# Trying replacements in a nanobody against a DUF2442 domain

The target is a DUF2442 domain-containing protein from Phycisphaerae.

Target sequence: MKSSKRGQNTSDLEVTNISQHGFWLWLNGTEYFLPFARFPWFKDATIAEITDVELLHGHHLHWPRLDVDLSAEMLQDPTKYPLVSK

Starting nanobody, numbered sequentially along the chain: QVQLQESGGGSVQAGGSLRLSCVASGSGFRVDVMDWYRQAPGKQRELVAGITRDGTTVYGDFVKGRFTISRDNAKNTVYLQMDSLKPEDTAVYYCAAIVKGSSGSLYQYWGHGTQVTVSS

Structure prediction before any mutation:
Amino acid sequence: MKSSKRGQNTSDLEVTNISQHGFWLWLNGTEYFLPFARFPWFKDATIAEITDVELLHGHHLHWPRLDVDLSAEMLQDPTKYPLVSK
Amino acid sequence: QVQLQESGGGSVQAGGSLRLSCVASGSGFRVDVMDWYRQAPGKQRELVAGITRDGTTVYGDFVKGRFTISRDNAKNTVYLQMDSLKPEDTAVYYCAAIVKGSSGSLYQYWGHGTQVTVSS
Repeated sequence: MKSSKRGQNTSDLEVTNISQHGFWLWLNGTEYFLPFARFPWFKDATIAEITDVELLHGHHLHWPRLDVDLSAEMLQDPTKYPLVSK
Repeated sequence: QVQLQESGGGSVQAGGSLRLSCVASGSGFRVDVMDWYRQAPGKQRELVAGITRDGTTVYGDFVKGRFTISRDNAKNTVYLQMDSLKPEDTAVYYCAAIVKGSSGSLYQYWGHGTQVTVSS
């Protein structure tokens, strides 16, 4: 049902699925896959740790229990880790 | 801070092979992911292959089994074995290293690149 998925808190940012190969993240109307092969810091994490994520400043993802920070831009181009050149 | 030094590039005829190496150096760090990227003139940089500390690999779709990435964690070195090379593989190949800092931020360090030229 469409209306059950439109709550602003639940539709803006949510981990939607976890598998042995990675997890899916819903962010602002788009679903992204984060493979453990590219994001190894999540591989041995618990469900509680992976699902405990917050969006800061509209474009910064923070996992407080894992101490991992990703930019939302990185989800659109997983070949970039945008914080440091050299 | 991490410094990366590539080697092994050069010229080769189509169908040939090359092996690239990249050594990561610096103090007090653990490299979580090591990658090879490539960029041809006028094209966007693209991931060739990546490997985690435990040996889990990914490859760009264009590789089609022709390249193999490996790493030696004791030497902080990543290798790219390139077989069955094609002229379209001509590019500058860049090593990248990804490190999680103490604040949880991910840092990506780049090498200077090594030229690979495949002639028909």

All structures here, and all verdicts on whether binding rises, falls or holds steady, are computed rather than measured.

## D32->T + I98->G

What happens when the binder takes D32->T in CDR1 together with I98->G in CDR3? Predicted affinity is far lower. Binder D32 hydrogen-bonds to and rests against target W41, while binder I98 touches target W41 and Y81. The variant has no reliable modelled position on the target. Glycine removes a hydrophobic side chain and threonine removes a charged acceptor, so either could be responsible.

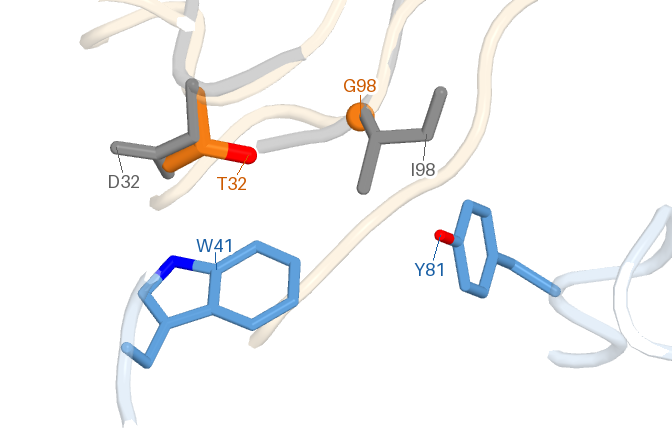
D32->T + I98->G laid onto the earlier pose by target W41 and Y81, with old side chains gray, new ones orange and target residues blue. Dashes in these pictures mark polar contacts in a single prediction; the description keeps to bonds found in a majority of the models.

## Y107->P

How does the binder's CDR3 respond to Y107->P? The variant scores far below the starting design and cannot be placed with confidence. Binder Y107 only grazes target L83 and V84, so lost contacts explain little. Proline restricts the backbone and lacks an amide hydrogen, which may distort the loop around it.

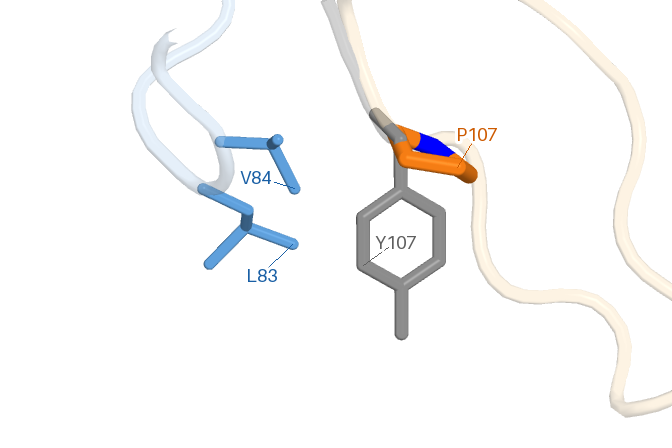
Y107->P laid onto the earlier pose, near target L83 and V84.

## Q108->E

Does it matter if Q108->E puts a charge into CDR3 with little change of shape? It is expected to hurt greatly, leaving no dependable pose. Binder Q108 lies against target Y81 and hydrogen-bonds to its backbone. Glutamate cannot donate a hydrogen bond as glutamine can, and its charge is costly to shield from water, so it may suit this spot poorly.

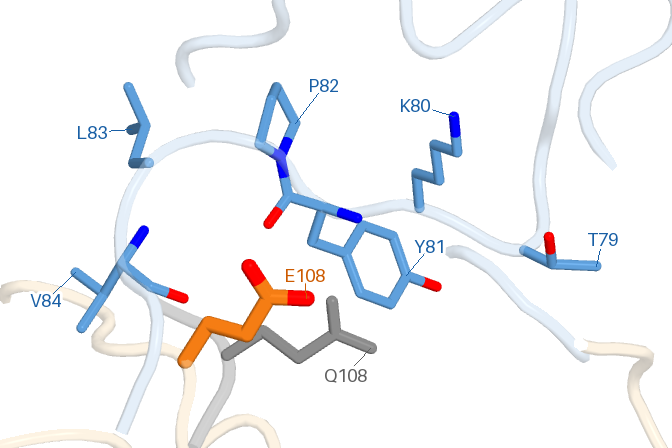
Q108->E laid onto the earlier pose, beside target T79 through V84.

## T56->I + S102->T

What comes of T56->I in CDR2 paired with S102->T in CDR3? The pair is predicted to weaken binding. Binder T56 sits against target A37, and binder S102 just brushes target D67. Both replacements add bulk, but with no trustworthy pose for the variant, the contacts cannot say which one matters.

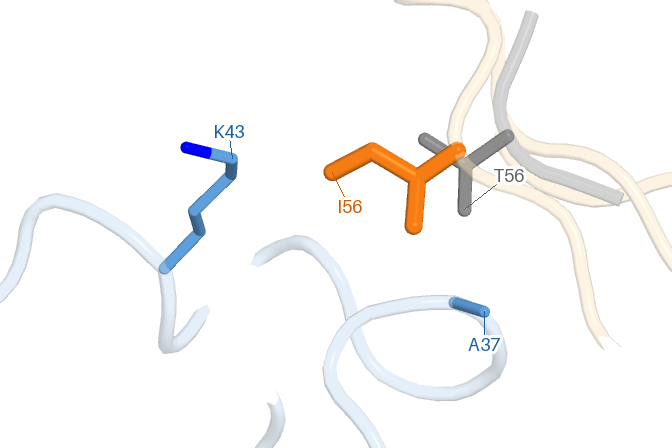
T56->I, with target A37 and K43.

## D54->Q + L106->N

How do two amides fare, D54->Q in CDR2 and L106->N in CDR3? Together they score far below the starting design, and the pose is uncertain. Binder D54 forms a salt bridge with target K43, which neutral glutamine cannot keep. Binder L106 nestles against target W41 and L70, a greasy surface ill suited to asparagine. Either loss could contribute.

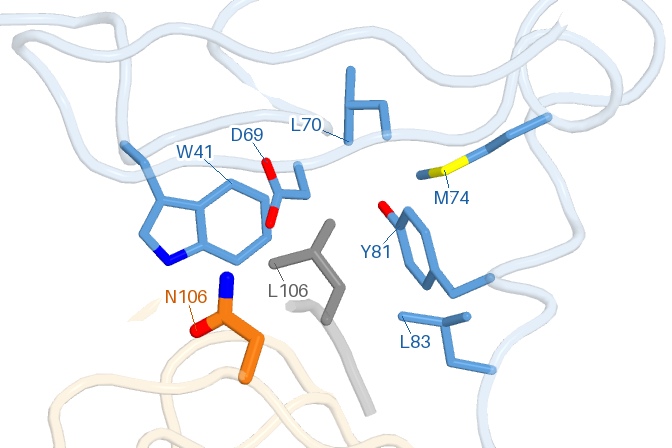
L106->N laid onto the earlier pose, among target W41, D69, L70, M74, Y81 and L83.

## I98->D

What does I98->D do on its own in CDR3? It is predicted to weaken binding sharply, and no convincing pose emerges. Binder I98 offers a hydrocarbon surface to the rings of target W41 and Y81. Aspartate would put a water-loving charge there instead. Because this replacement comes alone, it suggests more directly that the position needs a nonpolar side chain.

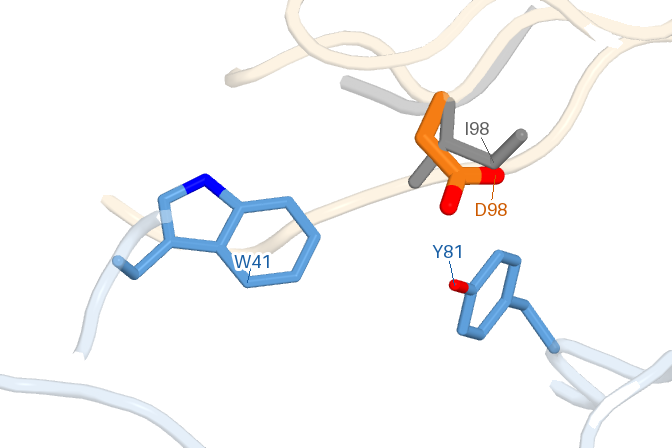
I98->D laid onto the earlier pose, by target W41 and Y81.

## D32->N + S105->K

Where do D32->N in CDR1 and S105->K in CDR3 take the design? Predicted affinity drops a long way, and the binder's placement is unresolved. Asparagine keeps the shape of binder D32 but could weaken its hydrogen bond to target W41. Binder S105 hardly meets target D69, and although lysine might seem a natural partner for that acid, the pair shows no benefit. Neither replacement can be singled out.

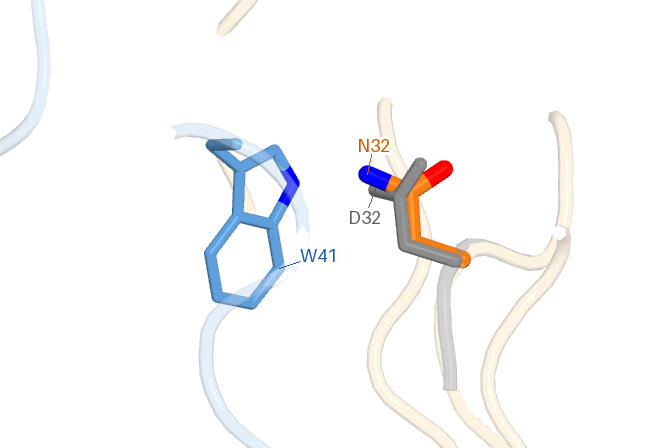
D32->N laid onto the earlier pose, next to target W41.

## G104->F

What follows when G104->F gives a CDR3 glycine an aromatic ring? The variant scores far lower, with no reliable pose. Binder G104 makes a backbone-to-backbone hydrogen bond with D69, on a target strand. Glycine allows close approach and unusual backbone angles, so phenylalanine may crowd the strand or reshape the loop.

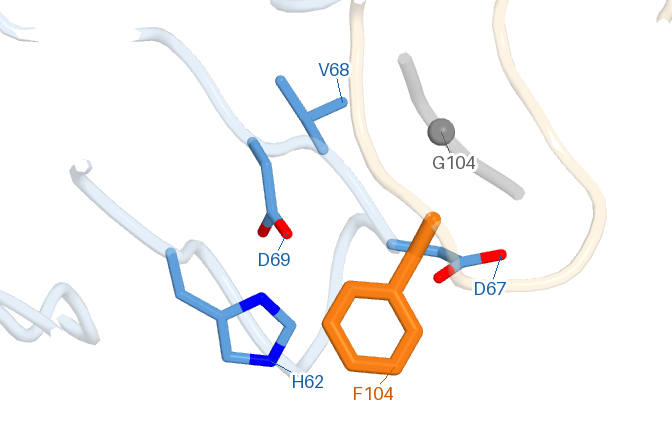
G104->F, with target H62, D67, V68 and D69.

## T56->L

And what of T56->L alone in CDR2? It is predicted to strengthen binding, and it is carried forward in the best design so far. Binder T56 touches only target A37, whereas leucine also reaches target F36 and K43. Its longer nonpolar side chain probably covers this patch better. The isoleucine tried earlier branches closer to the backbone and may fit differently, though it came with a second replacement.

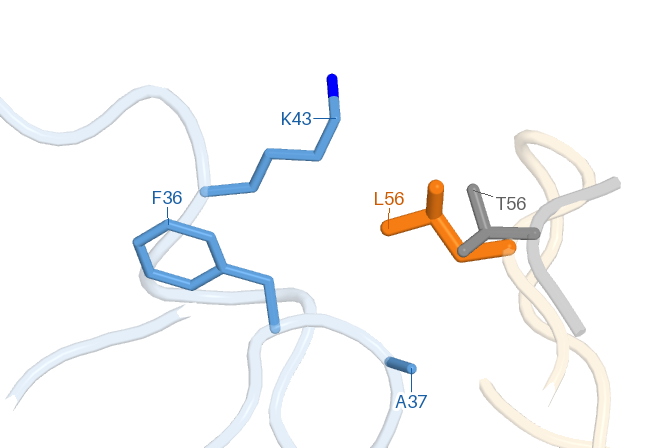
T56->L, with target F36, A37 and K43.

## V33->E

How does V33->E in CDR1 compare with the best design so far? Predicted affinity is much lower, and the variant cannot be positioned confidently. Binder V33 sits against P40 and W41 in a target helix. Those rings suit a compact hydrophobic neighbor, and glutamate probably brings too much length and charge.

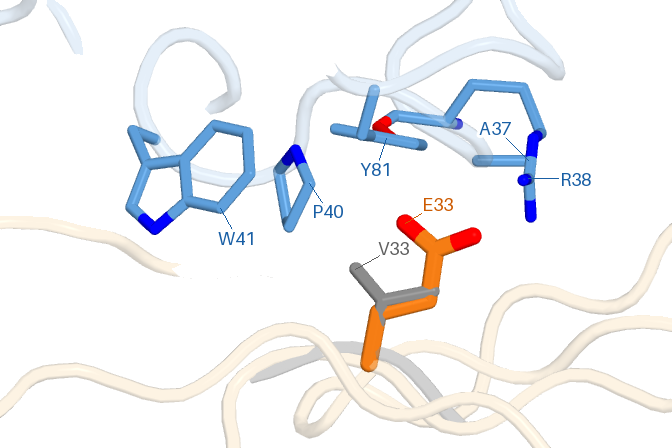
V33->E laid onto the earlier pose, near target A37, R38, P40, W41 and Y81.

## G104->H

What if CDR3 takes a more polar ring, through G104->H? This too is expected to hurt badly. The backbone bond from binder G104 to target D69 is again at stake, and again there is no dependable pose. Since phenylalanine and histidine fare alike, bulk or the loss of glycine's flexibility is a likelier cause than polarity.

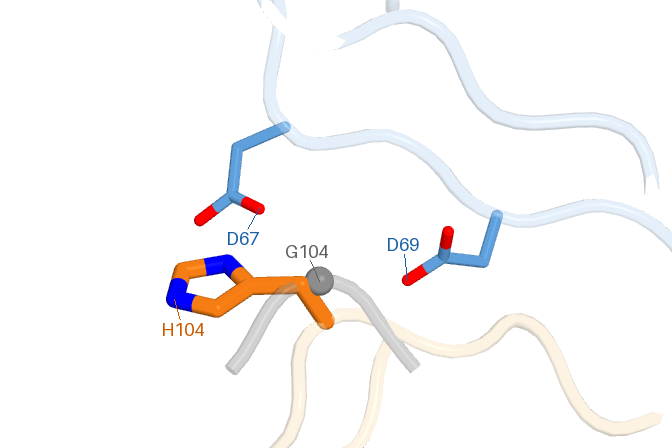
G104->H, with target D67 and D69.

## S105->Y

What does the neighboring CDR3 position make of S105->Y? Predicted binding is about unchanged, and the replacement is not kept. Where serine skims target D69, tyrosine lies against target H60, D69 and L70 and hydrogen-bonds to the backbone of target S71.

The pose also shifts. Binder V33 gains target R38, binder V58 trades target R38 for A37, and binder I98 trades target Y81 for M74. The hydrogen bond from binder D32 to target W41 disappears. Gains and losses appear to cancel, so a better-connected side chain need not make a better design.

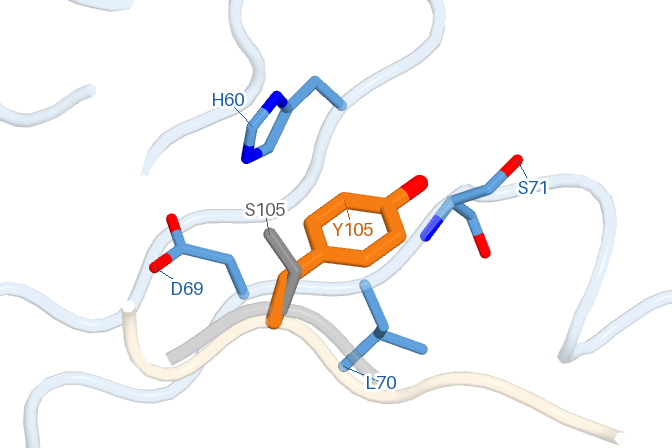
S105->Y with the old binder laid onto the new pose, by target H60, D69, L70 and S71.

## S105->P + L106->E

How do the adjacent CDR3 replacements S105->P + L106->E play out? They score far below the best design so far and yield no credible pose. Binder L106 now touches target W41, L70 and M74, an unwelcoming setting for a charge. Binder S105 has little contact with target D69, but proline there could bend the loop. The two effects cannot be separated.

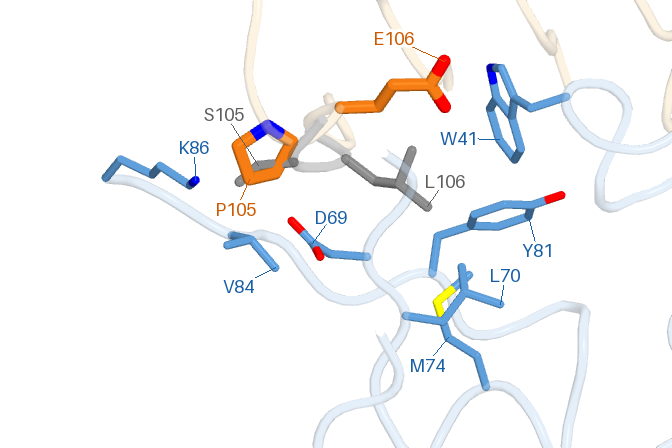
S105->P + L106->E laid onto the earlier pose, near target W41, D69, L70, M74, Y81, V84 and K86.

## D54->M

What is the effect of removing a CDR2 charge with D54->M? It is predicted to weaken binding greatly, leaving the pose uncertain. In the best design so far, binder D54 lies close to target D44, so removing a like charge might have seemed helpful. That contact does not explain the result. Aspartate may support the CDR2 turn or still attract target K43, its salt-bridge partner in the starting design.

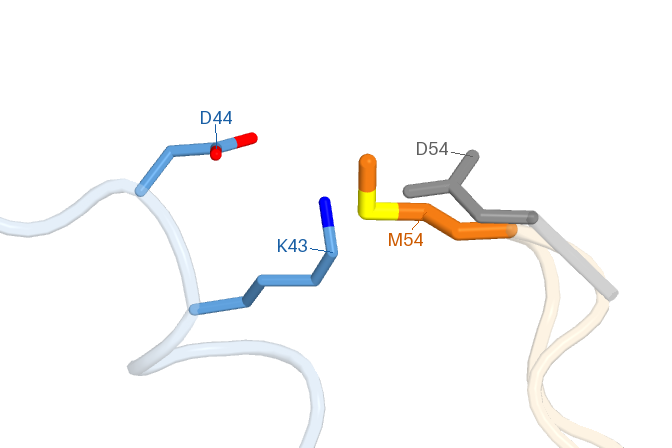
D54->M laid onto the earlier pose, with target K43 and D44.

## D35->E

Does one extra methylene matter, as in D35->E in CDR1? It is expected to help, and it joins T56->L in the best design so far. Both acids form a salt bridge with target R38, but glutamate also lies against the arginine.

The pose shifts, bringing binder V33 and I98 onto target R38 and moving binder V58 from that residue to target A37. Binder D32 loses its hydrogen bond to target W41, and binder I98 leaves target Y81. The longer acid may let the binder settle more snugly around the arginine.

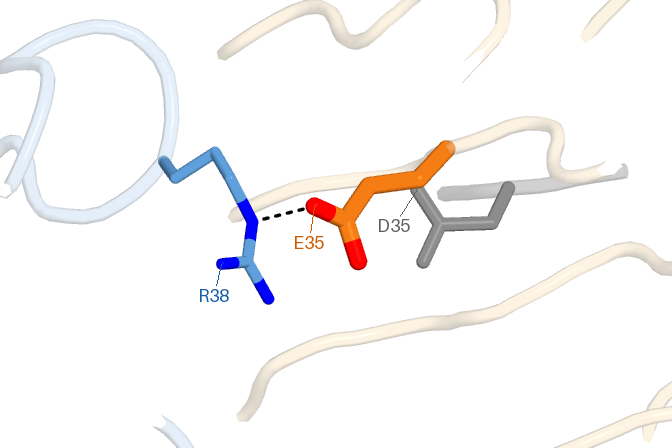
D35->E, with target R38.

## V58->I + L106->V

What results from enlarging a CDR2 side chain and shrinking one in CDR3, with V58->I + L106->V? Predicted affinity is higher, and both replacements are carried forward. Binder I58 adds target P35 to the existing contact with A37. Binder V106 gives up leucine's contacts with target F39 and V68 but keeps W41, L70, M74 and the backbone hydrogen bond with D69.

Elsewhere, binder D32 regains its hydrogen bond to target W41. In the binder's framework, Y37 meets target P78 and R45 hydrogen-bonds to the backbone of target Y81. Binder I98 leaves target M74, and binder E35 stops pressing against target R38 while keeping the salt bridge. The overall fit seems to improve, though neither replacement can take the credit alone.

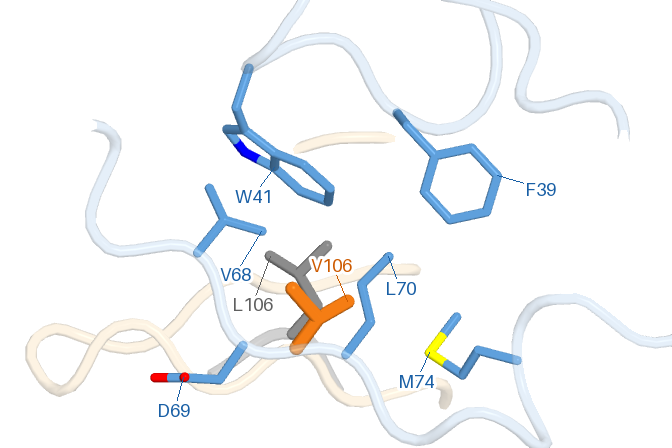
L106->V, with target F39, W41, V68, D69, L70 and M74.

## V33->Q

How does an uncharged polar side chain do in CDR1, with V33->Q? It scores below the best design so far. Binder V33 touches target R38 and P40. Glutamine keeps R38 and adds a hydrogen bond to the backbone of target A37, but loses P40. Taken with the glutamate trial, this suggests that compact nonpolar contact is worth more here than a polar bond.

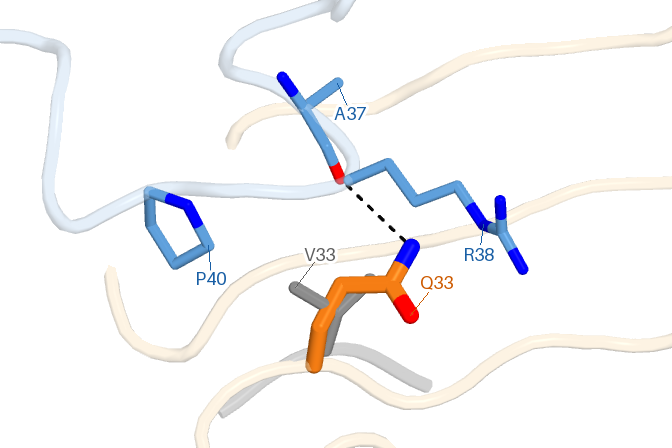
V33->Q, with target A37, R38 and P40.

## E35->D

With its surroundings changed, what happens when E35->D restores the original CDR1 acid? Predicted affinity is lower, so glutamate stays. The salt bridge with target R38 survives, but the hydrogen bonds from binder D32 to target W41 and from binder R45 to the backbone of target Y81 are lost. Binder Y37 slides from target P78 to T79, and binder I98 regains target M74. The acid's length probably matters through how it seats the whole binder.

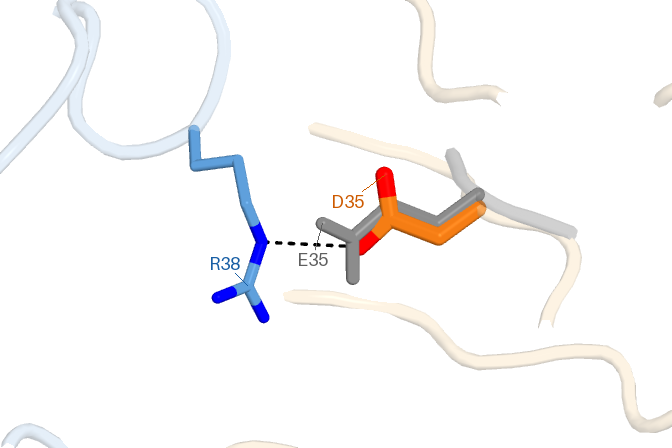
E35->D, with target R38.

## What this target wants from a binder

The best design overall carries D35->E + T56->L + V58->I + L106->V. It scores far above the start, and its predicted interface is moderately confident.

Final nanobody sequence: QVQLQESGGGSVQAGGSLRLSCVASGSGFRVDVMEWYRQAPGKQRELVAGITRDGLTIYGDFVKGRFTISRDNAKNTVYLQMDSLKPEDTAVYYCAAIVKGSSGSVYQYWGHGTQVTVSS

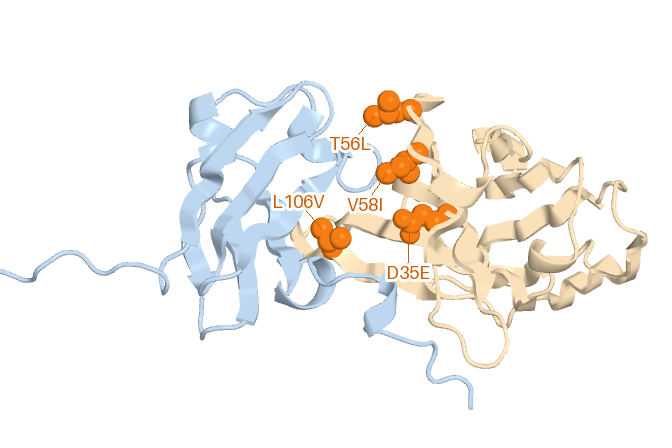
The whole final complex, with the target pale blue, the binder pale orange and side chains that differ from the start as orange spheres.

The predictions favor an acid facing target R38, with glutamate ahead of aspartate at binder position 35. They also favor nonpolar side chains around target R38, P40 and W41, supplied by binder V33 and I98, and on target P35, F36 and A37, covered by binder L56 and I58. Binder V106 meets target W41, L70 and M74, and like I58 it is supported only as part of a pair.

Polar contacts complete the modelled interface. Binder G104 and V106 bond backbone to backbone with target D69, binder K100 bonds to the backbone of target D67, and binder D32 bonds to target W41. The framework adds contacts from target P78 to L83, though no trial replaces those binder residues.

On the binder, the predictions argue against long polar side chains at 33, an acid at 98 or 108, rings at 104, proline at 107 and methionine in place of D54. They favor modest adjustments of length and shape that preserve each contact's chemistry.